The target is a metallopeptidase family protein from the Microgenomates group, or possibly one domain of it.

Target sequence: MTLREFEQLVAEALDSIPPEFRKLMDNVEVVVEVWPNPSNPHLFGLYHGVPQTKRTNYHSVLPDKISIFAGPIVMAYGDNPEVIKEQVRNTVLHEVGHHFGMSDEEIRRAEK

Starting nanobody, numbered sequentially along the chain: QVQLVESGGGLVQAGGSLRLSCAASGFTISTADSGWYRQAPGKEREFVAAIIGEEGNTYYADSVKGRFTISRDNAKNTVYLQMNSLKPEDTAVYYCAVLEEVVDDDIVLWSYWGQGTQVTVSS

In silico complex, binder last:
């Protein structure tokens, strides 16, 4: 699949995210990358937050970022767009949920 | 046409070694990302090892670190998994997987899987 097709599947998966998680994502940007850093190629996603104490004198507030890694996901699930959407949705739920201190049980309920 | 053919599986005693091979045709493995996955009966498929990019950076699941080594031979267009200190828990069907990146106007990701080779580790 093309990276543009993968990005479309990500957008569709994000539209299926429950309202309580979407609220947490109001200031979170979702980006698609091909591979994670070399230390962990199995990652499907990673939440990047910028701690308030590390911000410089630059006054713009950058959104937090979730990277979704197309390489690992397509390698694992290949030619199944519906499975890819489900895995992207679950990846986002887990990364957001853990970042904002939700329990594994709360996250699993959202996944069904 | 792309094909991946795994070989080298079999029955081995715990503590033994096996070397799996994945012969690739229809593309060049030196510029692709390659990996090994495994699936035991009644379990989900799990990541084992990967060798990523032209530099050949290697990665391993925690359960196999220090025991397994992924490598490739670009001249033979083949990916290997050397499995040492085998345990009964390593019993599974092992699959070779490749991700090919083709750049034209967009990045195209092609995922390919072999049919698998059985590894059985007896106690």
């Amino acid at each position: 699949m093309t990276l543009r097709e993968f990005e479309q599947l990500v957008a569709e998966a994000l539209d299926s995210i429950p309202p309580e998680f979407r609220k947490l994502m109001d200031n979170v940007e979702v980006v698609v990358e091909v591979w994670p850093n070399p230390s962990n190629p199995h990652l499907f996603g990673l939440y990047h937050g910028v701690p308030q104490t590390k911000r410089t004198n630059y006054h713009s507030v950058l959104p937090d970022k979730i990277s979704i890694f197309a390489g690992p996901i397509v390698m694992a699930y290949g030619d199944n767009p519906e499975v890819i959407k489900e895995q992207v949705r679950n990846t986002v739920l887990h990364e957001v949920g853990h970042h904002f201190g939700m329990s594994d049980e709360e996250i699993r309920r959202a996944e069904k | 046409q792309v094909q991946l053919v795994e070989s080298g599986g079999g029955l081995v005693q715990a503590g033994g070694s096996l070397r799996l091979s994945c012969a690739a045709s229809g593309f060049t493995i030196s510029t692709a990302d390659s990996g090994w996955y495994r699936q035991a009966p009644g379990k989900e498929r799990e990541f084992v090892a990967a060798i990523i990019g032209e530099e050949g950076n290697t990665y391993y699941a925690d359960s196999v670190k220090g025991r397994f080594t992924i490598s490739r031979d670009n001249a033979k267009n083949t990916v290997y998994l050397q499995m040492n200190s085998l345990k009964p828990e390593d019993t599974a069907v092992y699959y070779c997987a490749v991700l090919e990146e083709v750049v034209d106007d967009d990045i195209v990701l092609w995922s390919y899987w072999g049919q698998g080779t059985q590894v059985t580790v007896s106690s």

Every structure and outcome here was computed by a prediction model, and no binding was measured.

The first variant, D33Y+Y59D, came out about level with the starting design in the prediction. In the binder's CDR1, Asp33 had hydrogen-bonded to the target's Trp35, whereas Tyr33 only rested against it. In CDR2, Tyr59 had lain along the target's Pro38, Ser39 and Pro41 and bonded to the Pro38 backbone. The shorter Asp59 kept Pro41 and found a hydrogen bond to His42, which may have offset the losses. The starting design remained the running best.

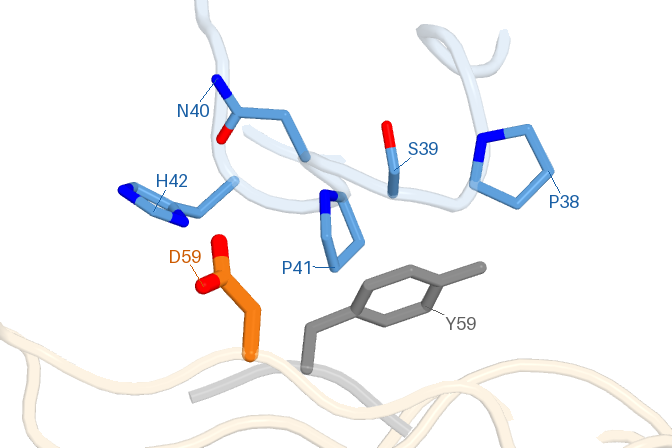
Y59D beside target residues Pro38 to His42, with the old side chain in gray, the new one in orange and the target in blue. Here and below, any dashes link polar atoms that lie close in one sampled model; the description keeps to bonds found in a majority of the models.

D33I+L99M was predicted to be harmful. Leu99, in the binder's CDR3, had nestled between the target's Trp35 and the helix carrying Gly71, Val74 and Met75. Methionine is more flexible and may have filled that space less well, while isoleucine cannot make Asp33's hydrogen bond. The model could not place this variant reliably, so neither idea could be checked.

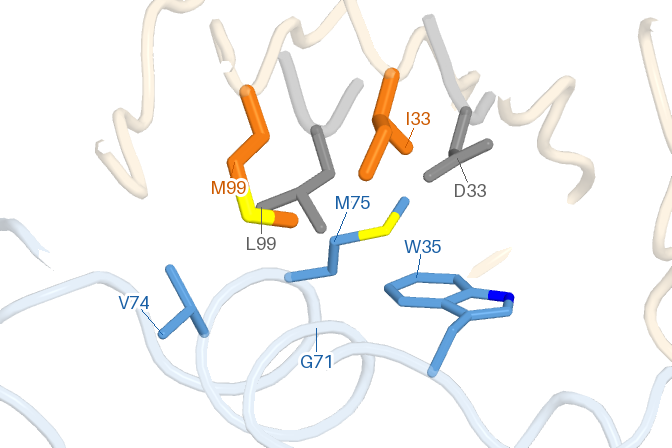
L99M and D33I with the target's Trp35, Gly71, Val74 and Met75.

I52K+I107Y gave a predicted loss, with no clear binding mode. The binder's Ile52, in CDR2, had leaned on the target's Trp35, and its Ile107, in CDR3, had met Leu3 through both side chain and backbone. A long, charged lysine or a bulky tyrosine could have disturbed these close fits.

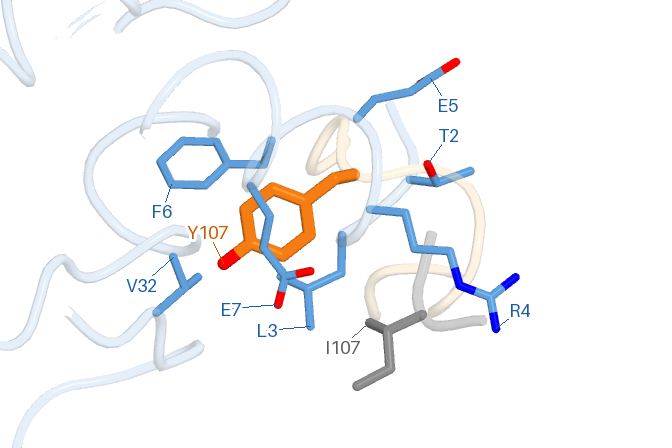
I107Y overlaid on the earlier pose, near target residues Thr2 to Glu7 and Val32.

Y59D+L99W came out behind in the prediction, and its position on the target was uncertain. Asp59 had been tolerated alongside Tyr33, so suspicion fell more on Trp99, which may have been too large for leucine's spot between the target's Trp35 and Met75. Neither swap was tested alone, however.

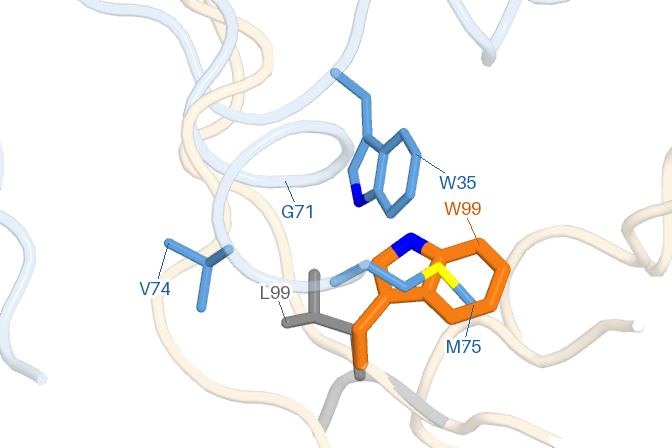
L99W overlaid on the earlier pose, among the target's Trp35, Gly71, Val74 and Met75.

I52R+S111N was a predicted loss and yielded no dependable complex. It again put a long, positive side chain where the binder's Ile52 had touched the target's Trp35. In CDR3, Ser111 had hydrogen-bonded to the backbone of the target's Val74 and Met75, and asparagine may have held its polar group at the wrong distance to do likewise.

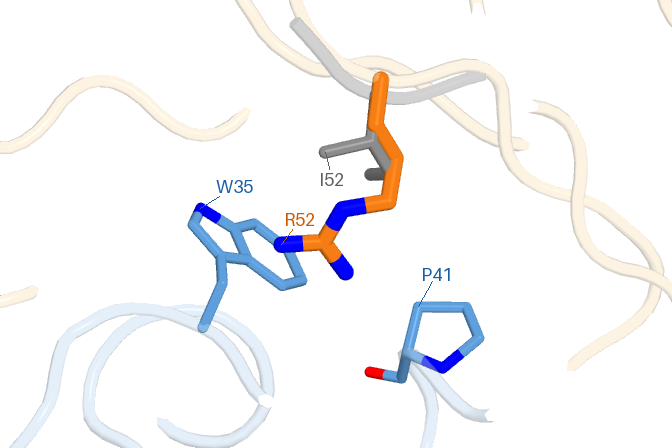
I52R overlaid on the earlier pose, with the target's Trp35 and Pro41.

The prediction put Y59H+I107T behind as well, without settling on a pose. Histidine has less reach than the binder's Tyr59, which had bonded to the backbone of the target's Pro38. Threonine could in principle keep Ile107's backbone bond, but offers the target's Leu3 less hydrophobic surface.

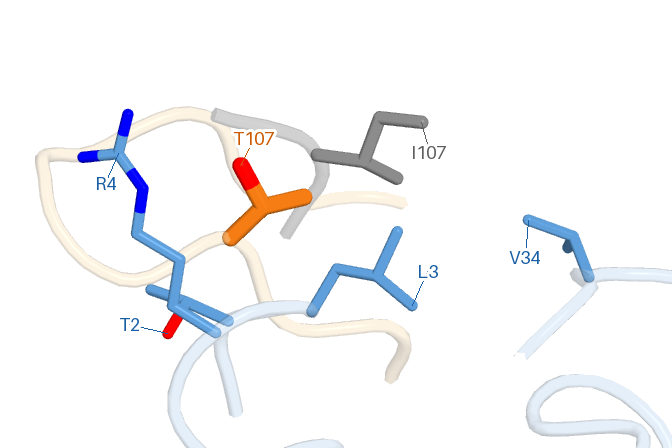
I107T overlaid on the earlier pose, near the target's Thr2, Leu3, Arg4 and Val34.

G35A+E101G was predicted to be harmful, and left the docking in doubt. The binder's Gly35, in CDR1, had only grazed the target's Met75, and Glu101, in CDR3, had only brushed Val34 and Trp35. Such faint contacts explained little, though adding or removing a glycine can change a loop's shape.

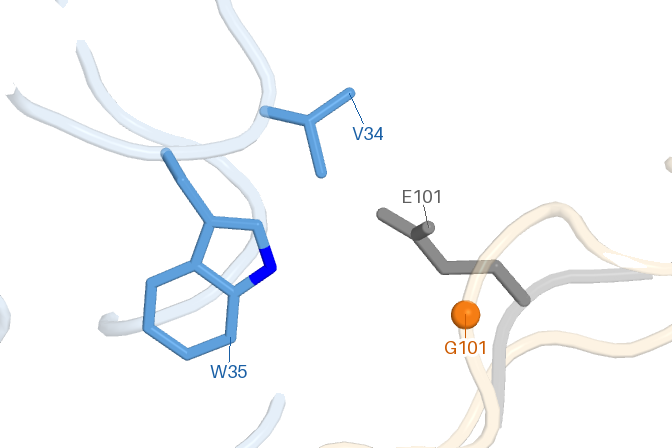
E101G overlaid on the earlier pose, beside the target's Val34 and Trp35.

With A97M+V108W came another predicted loss. Both CDR3 residues had been at the fringe of contact, Ala97 near the target's Met75 and Val108 near Met1 and Thr2. Larger side chains might have crowded the interface, but no trustworthy pose emerged to show it.

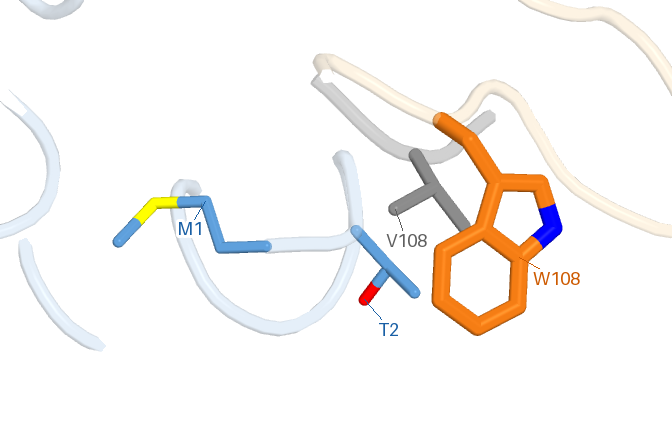
V108W next to the target's Met1 and Thr2.

D106I+V108M fell behind in the prediction and could not be docked with confidence. Asp106, in the binder's CDR3, had formed a salt bridge with the target's Arg4 and hydrogen-bonded to its backbone. An isoleucine side chain can do neither, a plausible cost whatever Met108 did. The starting design was still the running best.

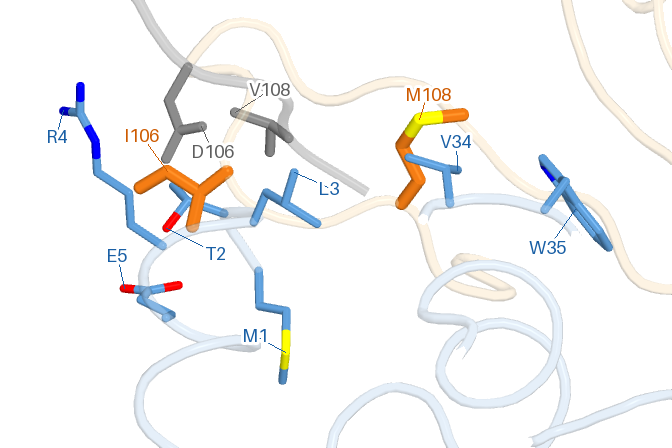
D106I and V108M overlaid on the earlier pose, with target residues Met1 to Glu5, Val34 and Trp35.

E54S+I107L brought a predicted gain and became the running best. Position 54, in CDR2, had no stable contact before or after, and Leu107 met the target's Leu3 through side chain and backbone just as isoleucine had. The changes appeared elsewhere. The binder's framework Phe47 moved from the target's His42 to Leu43, while Tyr59 left Pro41, reached Trp35 and bonded to the Pro36 backbone. That resettling may have underlain the gain, but could not be assigned to either swap.

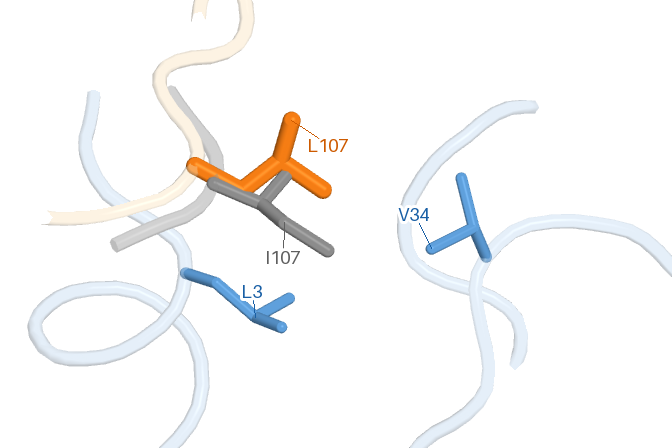
I107L with the target's Leu3 and Val34.

On this new background, I52N+S111T produced a large predicted loss, and no reliable pose. Asparagine took away the branched, hydrophobic side chain that the binder had held against the target's Trp35. Threonine kept a hydroxyl like the one Ser111 had offered the target's Val74 backbone, though its extra methyl may have been awkward so near the helix.

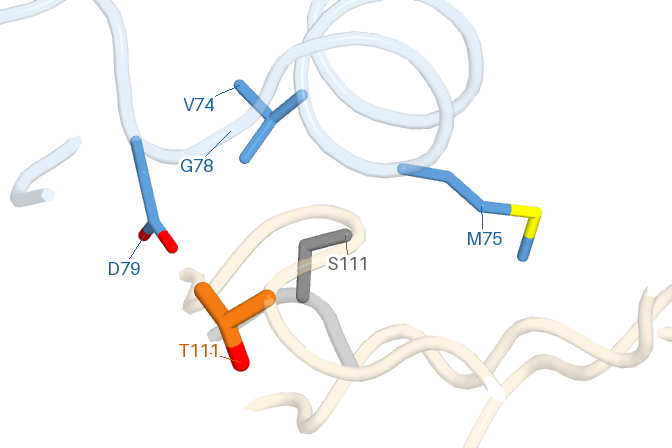
S111T overlaid on the earlier pose, near the target's Val74, Met75, Gly78 and Asp79.

L107E+S111N came out far behind in the prediction, its placement unresolved. Glutamate put a charge where the binder's Leu107 had touched the target's hydrophobic Leu3, probably a poor match. Asn111 had now featured in two losing variants, each time with another suspect beside it.

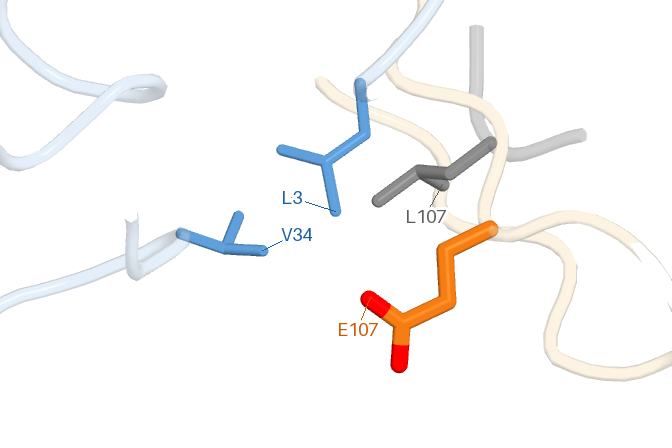
L107E beside the target's Leu3 and Val34.

Y59L+D106Q was predicted to be very harmful. The binder's Tyr59 had stretched along the target loop from Trp35 to Pro38, and leucine lacks both its ring and the hydroxyl for bonding to Pro36. Asp106 had touched the target's Thr2 and bonded to the Arg4 backbone, which a longer, neutral glutamine may have done less well. The model offered no firm pose to tell these effects apart.

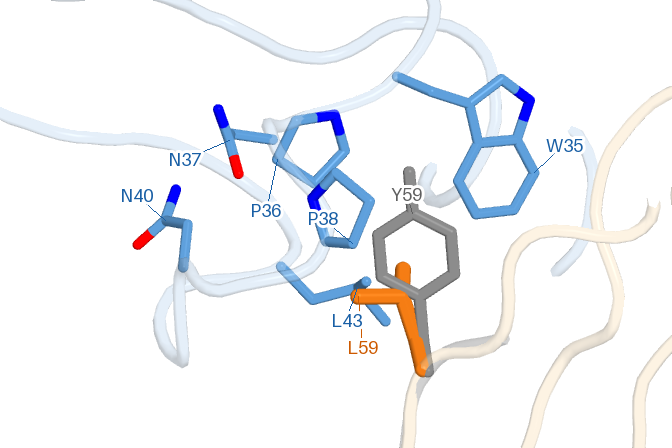
Y59L overlaid on the earlier pose, with target residues Trp35 to Pro38, Asn40 and Leu43.

N57W+S111R came out ahead in the prediction and took over as the running best. In CDR2, Trp57 lay on the target's Pro38 as Asn57 had, and a broad aromatic ring generally suits proline. Arg111 gave up serine's bond to the target's Val74 backbone but laid its long side chain against Val74 and Met75. Better packing at either site may have outweighed some losses: the binder's Leu99 parted from Trp35, and its framework Trp113 lost a bond to the Met75 backbone and contact with Ala76.

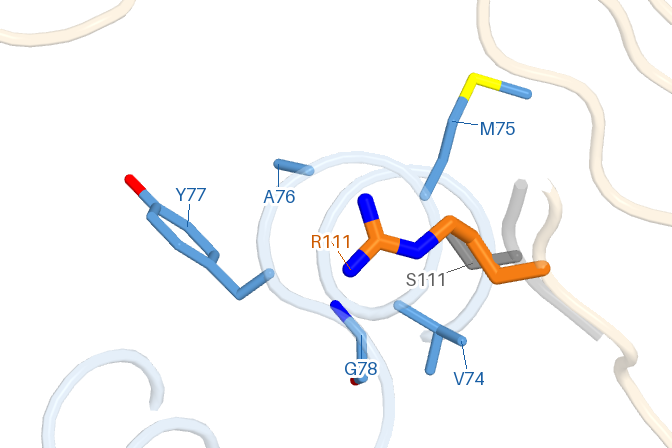
S111R alongside target residues Val74 to Gly78.

Y59E+A97G led to a large predicted loss, with no convincing complex. The binder's Tyr59 had been covering the target's Trp35, Pro36, Pro38 and Leu43, a nonpolar patch that glutamate would probably fit poorly. Glycine also removed the methyl group with which Ala97 now touched the target's Met75.

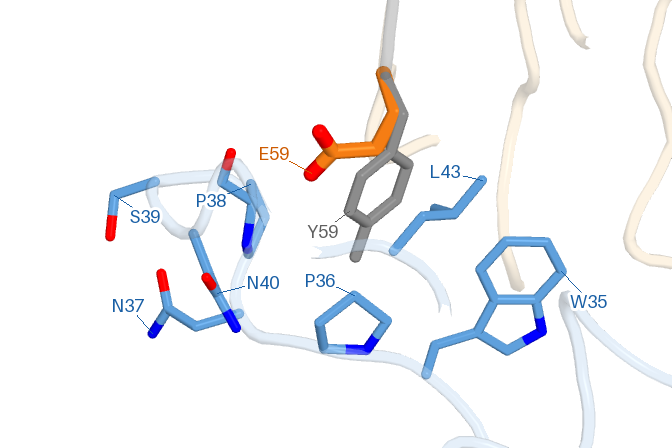
Y59E overlaid on the earlier pose, with target residues Trp35 to Asn40 and Leu43.

I52T+E101R delivered a large predicted gain and became the running best. Thr52 stayed against the target's Trp35, perhaps because it keeps isoleucine's compact, beta-branched shape, unlike lysine, arginine or asparagine. Arg101, like the glutamate before it, hardly reached the target's Val34 and Trp35, so local contacts did not explain the gain. Farther away, the binder's Asp106 added a bond to the Leu3 backbone and contact with Arg4, and Arg111 bonded to the Ala76 backbone. Leu107 stopped packing against Leu3 but kept its backbone bond.

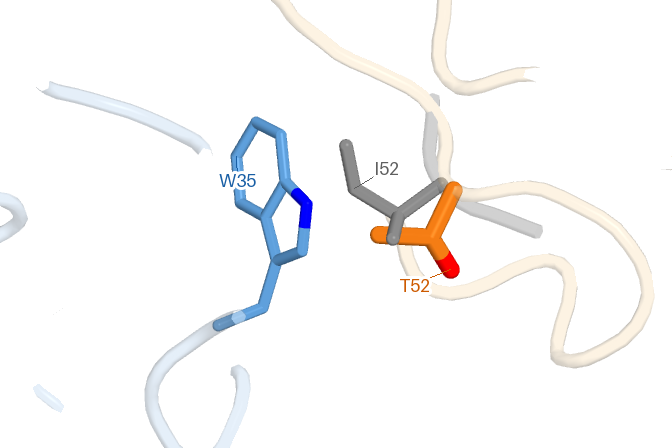
I52T against the target's Trp35.

That variant was the best overall, carrying I52T+E54S+N57W+E101R+I107L+S111R. It came out far ahead of the starting design in the prediction, with a confidently modelled interface.

Final sequence: QVQLVESGGGLVQAGGSLRLSCAASGFTISTADSGWYRQAPGKEREFVAAITGSEGWTYYADSVKGRFTISRDNAKNTVYLQMNSLKPEDTAVYYCAVLERVVDDDLVLWRYWGQGTQVTVSS

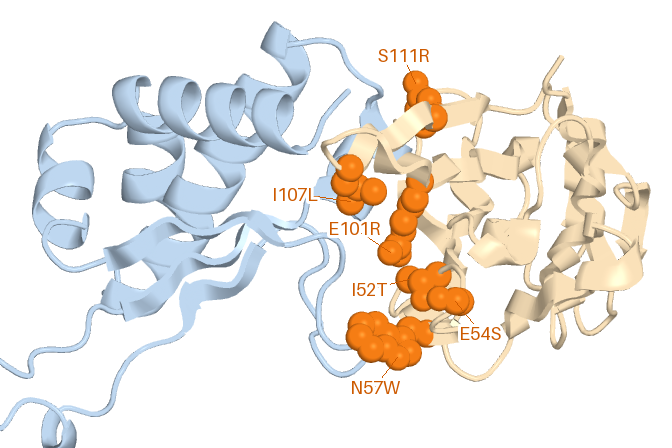
The final complex, with the target in pale blue, the binder in pale orange and side chains that differ from the start as orange spheres.

The predictions favor a binder that holds three parts of this target, although paired swaps leave each single preference an inference. At the target's Trp35 and the loop running to Leu43, they favor a hydrogen-bonding Asp33, a compact, branched residue such as Thr52, and aromatic rings at 47, 57 and 59. Tyr59 supplies both broad packing and a bond to the target's backbone.

On the helix from Ala70 to Ala76, the target's Val74 and Met75 suit medium-sized hydrophobic partners, the binder's Leu99 and Leu109, with a small Ala97 nearby. Arg111 can both lie against this helix and bond to its backbone, and the framework's Tyr37 and Arg45 add support. At the target's N-terminus, the models favor backbone pairing of the binder's Leu107 and Leu109 with Leu3 and Met1, together with a short, acidic Asp106 bonding to the backbone of Leu3 and Arg4.

The changes to avoid are those seen only in predicted losses. In the binder, these include lysine, arginine or asparagine at 52, extra bulk at 35, 97, 99 or 108, glycine at 97 or 101, polar or aromatic residues at 107, and asparagine or threonine at 111. Replacing Asp106 or Tyr59 never came out ahead, so the predictions favor keeping both.